Substitutions in an antibody Fv modelled against a Neisseriaceae S24 family peptidase

The target was an S24 family peptidase from Neisseriaceae, possibly a single domain of it: MKRPCILKRIKNRNSMEPTISSKDTLLVDTSKTNPRDSQIYVIRSSDVLWVKRIQRQIDGSLLLISDNSTYPPMPLTLAEHPDIQIIGQVVQVSKDLN

The starting Fv, numbered sequentially along its heavy (H:) and light (L:) chains, with target residues left unprefixed below, was: VH: QVQLVQSGAEVKKPGSSVKVSCKASGGGFEYHYLIWVRQAPGQGLEWMGRILPELNAINYAQKFQGRVTITADKSTTTAYMELSSLRSEDTAVYYCARDRYRDGDRIIEDWGQGTLVTVSS VL: DIQMTQSPSTLSASVGDRVTITCRASQSISNRLAWYQQKPGKAPKLLIYKADTLQSGVPSRFSGSGSGTEFTLTISSLQPDDFATYYCQQSLRAPHTFGQGTKLEIK

Backbone model:
Amino acid sequence: MKRPCILKRIKNRNSMEPTISSKDTLLVDTSKTNPRDSQIYVIRSSDVLWVKRIQRQIDGSLLLISDNSTYPPMPLTLAEHPDIQIIGQVVQVSKDLN
Amino acid sequence: QVQLVQSGAEVKKPGSSVKVSCKASGGGFEYHYLIWVRQAPGQGLEWMGRILPELNAINYAQKFQGRVTITADKSTTTAYMELSSLRSEDTAVYYCARDRYRDGDRIIEDWGQGTLVTVSS
Amino acid sequence: DIQMTQSPSTLSASVGDRVTITCRASQSISNRLAWYQQKPGKAPKLLIYKADTLQSGVPSRFSGSGSGTEFTLTISSLQPDDFATYYCQQSLRAPHTFGQGTKLEIK
Repeated sequence: MKRPCILKRIKNRNSMEPTISSKDTLLVDTSKTNPRDSQIYVIRSSDVLWVKRIQRQIDGSLLLISDNSTYPPMPLTLAEHPDIQIIGQVVQVSKDLN
Repeated sequence: QVQLVQSGAEVKKPGSSVKVSCKASGGGFEYHYLIWVRQAPGQGLEWMGRILPELNAINYAQKFQGRVTITADKSTTTAYMELSSLRSEDTAVYYCARDRYRDGDRIIEDWGQGTLVTVSS
Repeated sequence: DIQMTQSPSTLSASVGDRVTITCRASQSISNRLAWYQQKPGKAPKLLIYKADTLQSGVPSRFSGSGSGTEFTLTISSLQPDDFATYYCQQSLRAPHTFGQGTKLEIK
């Protein structure tokens, strides 16, 4: 069975620098929607996509972490936001050298 | 240094709406929850709702569900709280505040100056 | 919603007294409890978070304790500047409800 992966380019400015640049293409495994600590995920709210590193917290909430440390972490309790979904895990980043 | 500056006092008639603004300066507007809390004269604090502007993640207290709308404009770093179908019981000082993540919890350090909304015939 | 109940509603005390204010949650909130001080015409000021952690710049005469459903704020030796209204707030789940307040008055 093939892994359900999609390619995405996501405009999150430099929030994931140096790991992901804004022009990079992401390979997203859409079968991985239950977040694991320290992994990178694509998150949808309505029609907009974000890329964040996720840390699970003891109270069942998630901490959304930008790899660029100038961006503060954002706590989020998914159960409170049915309009927000984890689309999948970023498993590969392809650099755009332009 | 975070500063939250709110719009001025308003006098409203029952049945109308009010929209209070909260302008943030000092950076980080998109990445922190901004909350709205009100306080009727001589009464306690009442949590109304919050927004995380980056994700447009919004929560409302059930008491205000259907009457309150919280929005944020990232380009002007301004949040808005609109309360409709006003009643005399809605007379209060309305605060915006920044709700920060700290050490596994959420705390409120930065408050706006408050906006008095008076609802009278 | 998690209900927060403070007691007493009003407390009269003298400078130098030890005072204790209690806050009860309708369900366990672990240590997700903050205490605020508010003076007339001013926004609330954070004193304590995570039940027992003192906010920077707050005098050490303030302390907090408790977990689960029962919490206390203690002022070990009351000063004139401490006459104010005090609120607890739970931060575990939205809505992040406040207690009804405790007014601390000069005797």

All structures and binding changes were computed predictions, not laboratory measurements.

Round 1 introduced H:Y33M in CDR-H1, where the tyrosine had packed against target Pro75 and hydrogen-bonded to its backbone. The substitution was predicted to diminish binding sharply. Methionine only grazed Pro75, probably because it offered neither a flat ring to lay against the proline nor a hydroxyl for the backbone.

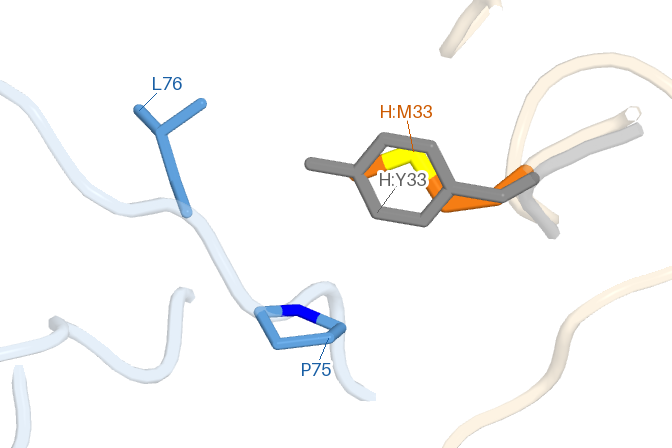
H:Y33M near Pro75 and Leu76, with the old side chain gray, the new one orange and target residues blue. These views use one predicted model apiece and draw its polar contacts as dashes; a bond that most other predictions lack is treated as absent in the text.

Round 2 replaced the same tyrosine, the partner of Pro75, through H:Y33Q. Predicted binding fell steeply, and the complex could not be placed reliably. Glutamine can donate hydrogen bonds, so polarity alone seemed unable to replace the ring's shape and reach.

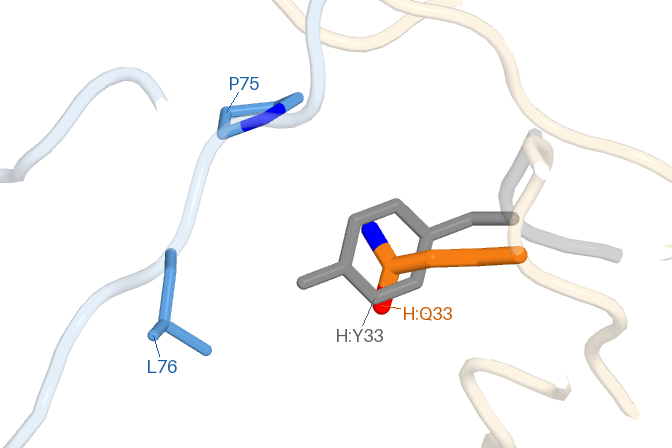
H:Y33Q beside Pro75 and Leu76.

Round 3 combined H:L52F, H:Y101L and L:R32K. H:Leu52 had rested on Met74, and L:Arg32 had formed a salt bridge with Asp59. H:Tyr101, in CDR-H3, had hydrogen-bonded to Gln57 while packing against Leu63, Pro73 and Pro75. Together they were predicted to diminish binding severely. No dependable pose emerged; removing the well-connected tyrosine was a plausible cause, but the effects could not be separated.

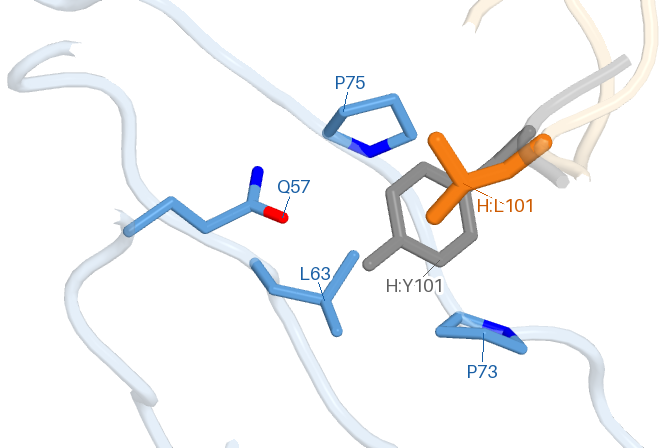
H:Y101L overlaid on the earlier pose, with Gln57, Leu63, Pro73 and Pro75.

Round 4 paired H:Y31L with H:G104Q. H:Tyr31 had lain against Tyr71, Pro72 and Met74, whereas H:Gly104 had only brushed Gln57. The pair was predicted to diminish binding. Leucine kept Tyr71 and Pro72 but lost Met74, glutamine found no stable partner, and the hydrogen bond from H:Glu54 to Trp50 disappeared. The shorter residue at H:31 may have covered this patch less fully.

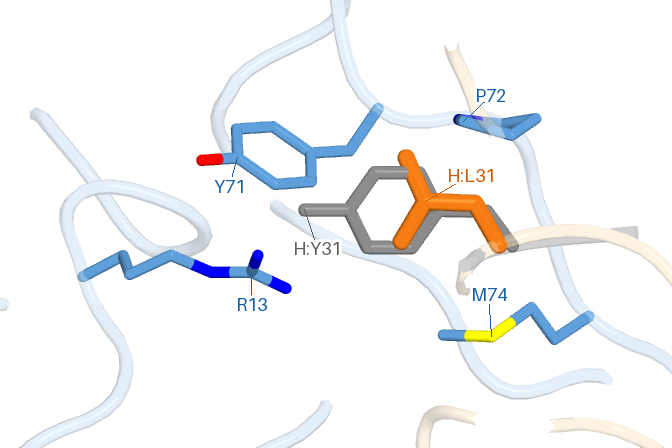
H:Y31L with Arg13, Tyr71, Pro72 and Met74.

Round 5 tested H:L55F and L:R32K. H:Leu55, in CDR-H2, had packed on Trp50 and used its backbone to hydrogen-bond to Ser45, while L:Arg32 had paired with Asp59. Predicted binding was essentially unchanged, and the starting Fv remained the template, the running best on which each round was built. Phenylalanine kept the leucine's contacts and added Leu64 and Met74, while lysine lost Asp59. A gain may have offset a loss, or both may have mattered little.

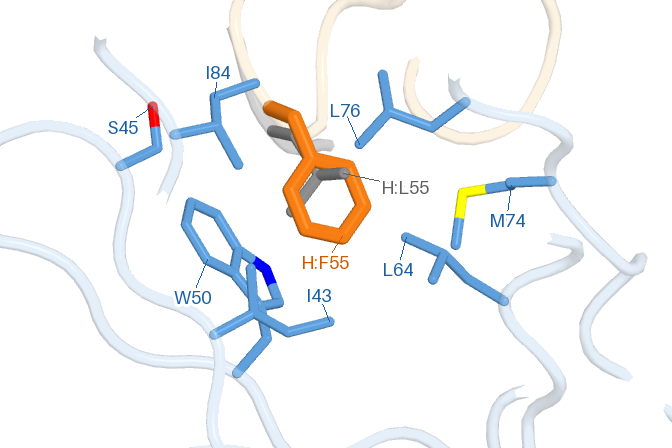
H:L55F among Ile43, Ser45, Trp50, Leu64, Met74, Leu76 and Ile84.

Round 6 made H:Y31F, at the tyrosine covering Tyr71, Pro72 and Met74, and L:L92D, at a leucine on the fringe of Asp59. These substitutions were predicted to diminish binding. Phenylalanine lost Met74, and aspartate made no lasting contact. H:Asn59 gained a hydrogen bond to the Glu80 backbone, but H:His32 left Pro72, H:Tyr33 stopped packing on Pro75, and H:Glu54 again lost its bond to Trp50. The tyrosine hydroxyl may have helped seat the heavy-chain loops, although placing an acid near Asp59 could also have contributed.

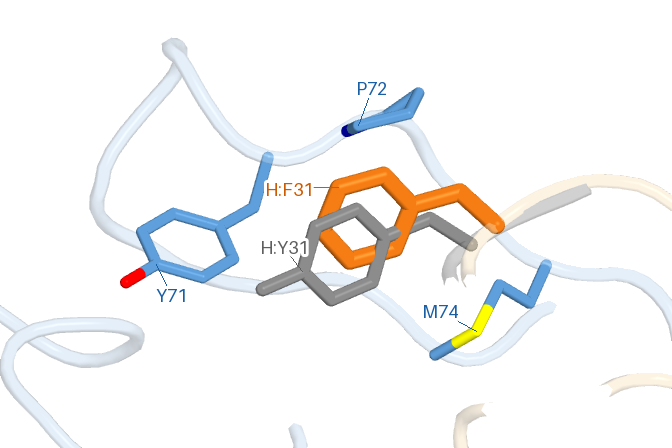
H:Y31F with Tyr71, Pro72 and Met74.

Round 7 joined H:Y101V to L:A94H. The tyrosine had engaged Gln57, Leu63, Pro73 and Pro75, and the alanine had scarcely reached Glu80. A large drop in binding was predicted. Valine retained Leu63 and Pro75 but lost Pro73 and the Gln57 hydrogen bond, while histidine packed against Glu80. Valine was probably too short to span the site, and it lacked a polar tip.

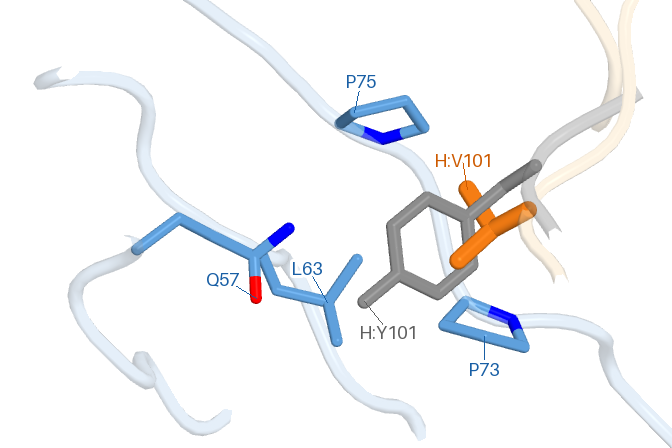
H:Y101V with Gln57, Leu63, Pro73 and Pro75.

Round 8 brought together H:E30D, H:L55M and L:R93Y. H:Glu30 had had no stable partner, H:Leu55 had contacted Trp50 and Ser45, and L:Arg93 had just skimmed Asp59. The combination was predicted to boost binding and became the template. Aspartate formed a salt bridge with Arg13. Methionine kept the earlier contacts and extended to Leu64, Leu76 and Ile84. Tyrosine packed on Asp59, although L:Arg32 lost its salt bridge there. The shorter acid may have presented its charge better, and the flexible methionine may have fitted the hydrophobic patch more closely, but no substitution could be credited alone.

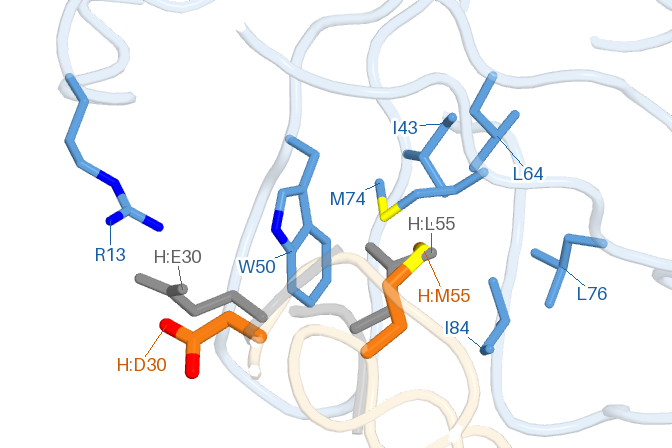
H:L55M and H:E30D with Arg13, Ile43, Trp50, Leu64, Met74, Leu76 and Ile84.

Round 9 applied H:I58Q and H:Y101T to this template. H:Ile58 had made glancing contact with His81, and H:Tyr101 still held Gln57, Leu63, Pro73 and Pro75. The pair was predicted to diminish binding greatly. Glutamine remained marginal at His81, threonine had no persistent contact, and H:Met55 lost Leu76. A hydroxyl on so short a side chain presumably could not reach where tyrosine's had.

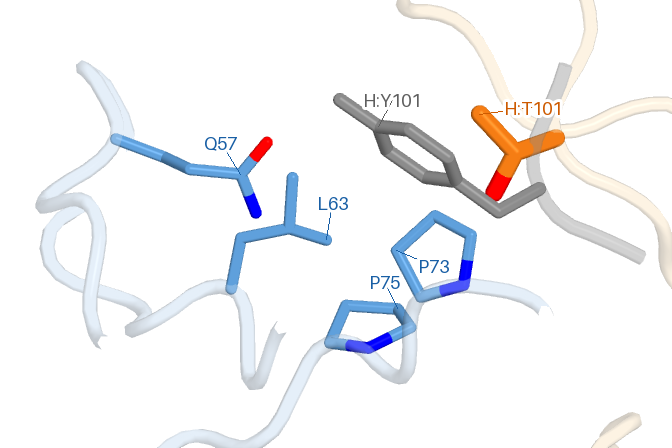
H:Y101T with Gln57, Leu63, Pro73 and Pro75.

Round 10 examined L:Y93F, removing the hydroxyl from the CDR-L3 tyrosine that had packed on Asp59. This was predicted to leave binding about the same, and the template was retained. Phenylalanine only brushed Asp59, and H:Met55 lost Leu76, suggesting that neither contact contributed much.

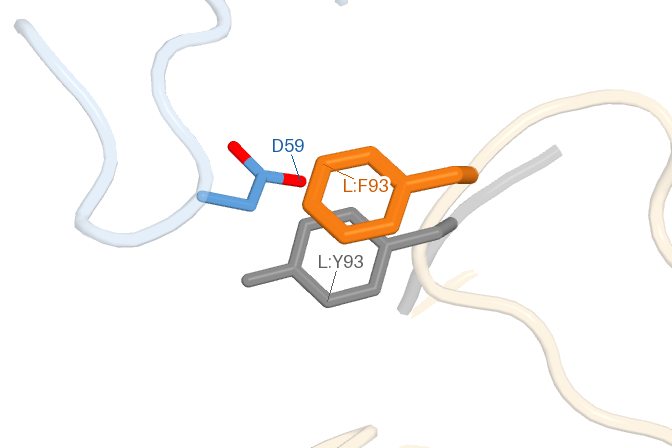
L:Y93F beside Asp59.

Round 11 combined H:Y31K and H:E54Y. In the template, H:Tyr31 hydrogen-bonded to Arg13 besides packing on Tyr71, Pro72 and Met74. H:Glu54 formed a salt bridge with Arg13, hydrogen-bonded to Trp50, and packed against Trp50 and Met74. Predicted binding was much diminished, and the pose became uncertain. Adding a positive charge while removing a negative one probably suited the surroundings of Arg13 poorly.

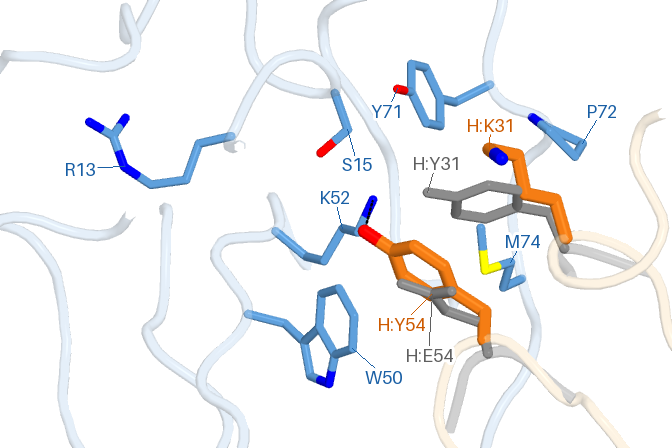
H:E54Y and H:Y31K with Arg13, Ser15, Trp50, Lys52, Tyr71, Pro72 and Met74.

Round 12 introduced H:Y31S, H:E54L and L:R32L. The heavy-chain residues had shared Arg13 and Met74 and had also contacted Tyr71, Pro72 and Trp50; L:Arg32 lay at the edge of target Ile58. The set was predicted to diminish binding drastically, with no trustworthy pose. Serine lacked the ring and leucine the carboxylate, so both packing and polar pairing probably suffered.

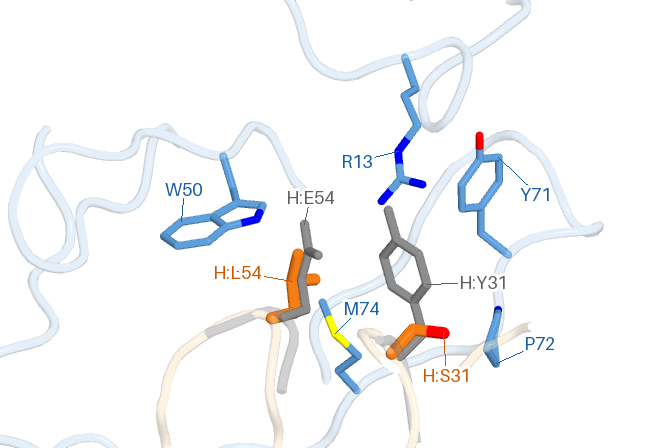
H:Y31S and H:E54L overlaid on the earlier pose, with Arg13, Trp50, Tyr71, Pro72 and Met74.

Round 13 paired H:Y31W with H:Y101S. The first tyrosine had contacted Arg13, Tyr71, Pro72 and Met74, and the second Gln57, Leu63, Pro73 and Pro75. A steep loss of binding was predicted, again without a reliable placement. Serine's small size could have accounted for this, leaving tryptophan's own effect at H:31 unresolved.

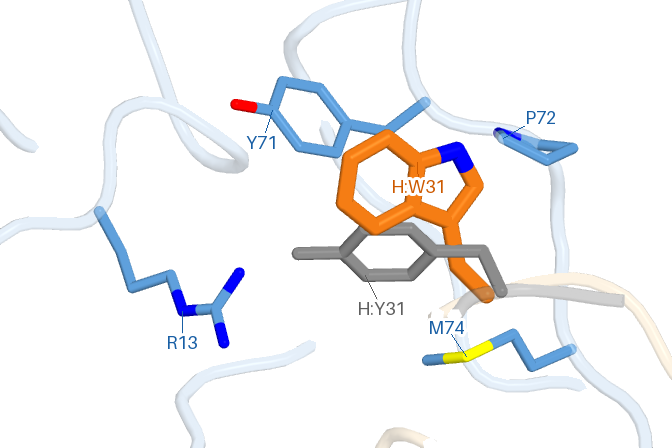
H:Y31W with Arg13, Tyr71, Pro72 and Met74.

Round 14 tested H:R106L alone, at a CDR-H3 arginine that had packed against Pro75. It was predicted to boost binding and was carried into the template. Leucine kept the Pro75 contact, L:Arg32 regained its salt bridge with Asp59, and H:Met55 lost Leu76. A compact nonpolar side chain probably suited the proline better than a long, charged one that had no acidic partner on the target.

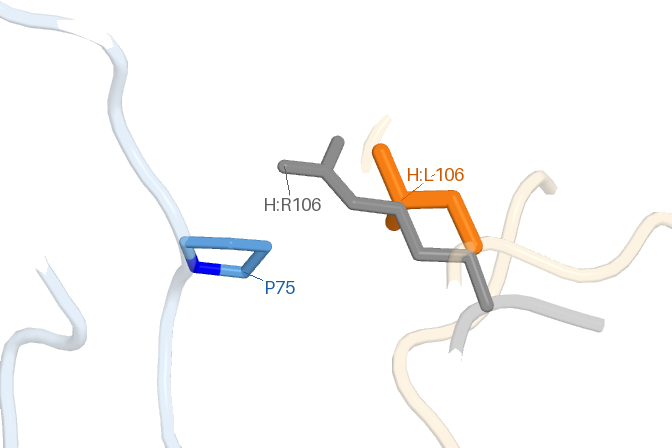
H:R106L beside Pro75.

Round 15 combined H:G28F with L:Y93R, which restored the starting light-chain residue. Neither H:Gly28 nor L:Tyr93 had a steady target contact in the template. The pair was predicted to boost binding, and both were kept. Phenylalanine packed against Thr70, Tyr71 and Pro72, H:Met55 gained Ile43, and arginine remained unengaged. The added aromatic packing on this target loop was the likelier cause, although it was not tested alone.

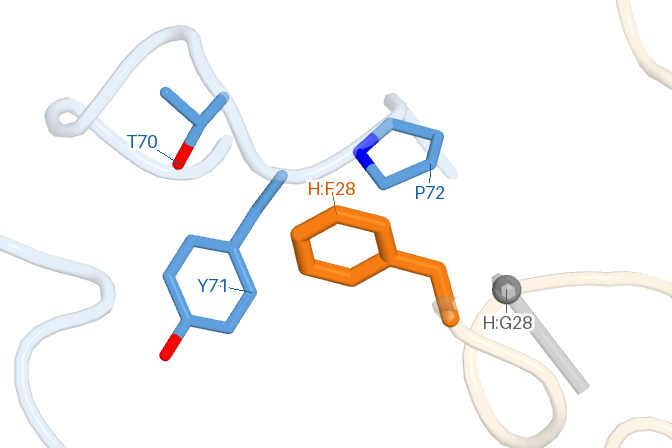
H:G28F with Thr70, Tyr71 and Pro72.

The round 15 design was the best overall. It differed from the start by H:G28F, H:E30D, H:L55M and H:R106L, had a confidently modelled interface, and was predicted to bind far better than the starting Fv.

Its sequence was: VH: QVQLVQSGAEVKKPGSSVKVSCKASGGFFDYHYLIWVRQAPGQGLEWMGRILPEMNAINYAQKFQGRVTITADKSTTTAYMELSSLRSEDTAVYYCARDRYRDGDLIIEDWGQGTLVTVSS VL: DIQMTQSPSTLSASVGDRVTITCRASQSISNRLAWYQQKPGKAPKLLIYKADTLQSGVPSRFSGSGSGTEFTLTISSLQPDDFATYYCQQSLRAPHTFGQGTKLEIK

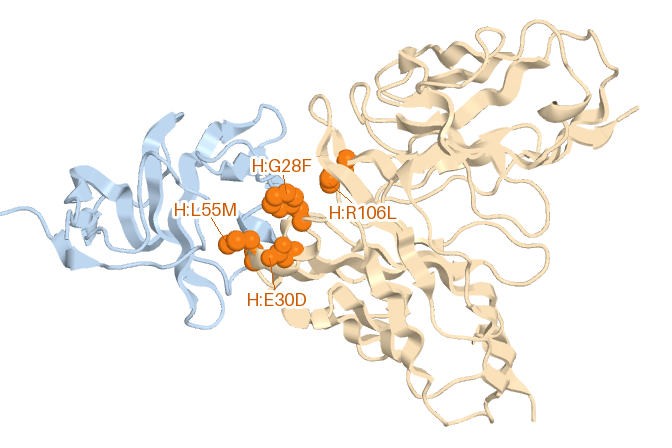
The final complex, with the target pale blue, the Fv pale orange and side chains that differ from the start as orange spheres.

Overall, the predictions favored heavy-chain rings laid along the target stretch from Thr70 to Pro75. The clearest need was tyrosine at H:33, packing on Pro75 and bonding to its backbone. Tyrosine was also favored at H:101, spanning Gln57, Leu63, Pro73 and Pro75, and at H:31, covering Tyr71, Pro72 and Met74 and, in the final design, hydrogen-bonding to Lys52. Every variant replacing either fared worse, though always alongside other substitutions.

Around this core, the predictions favored leucine over arginine at H:106. The best design also placed an aromatic at H:28, a flexible hydrophobe at H:55 among Ile43, Trp50, Leu64, Met74 and Ile84, and acids at H:30 and H:54 facing Arg13. H:Arg50 paired with Glu80 in both the starting and final designs but was never varied, while light-chain contacts near Asp59 seemed secondary. The predictions argued against replacing the interface tyrosines, especially with small or aliphatic residues, and against combinations that removed the acid at H:54 or put a positive charge beside Arg13.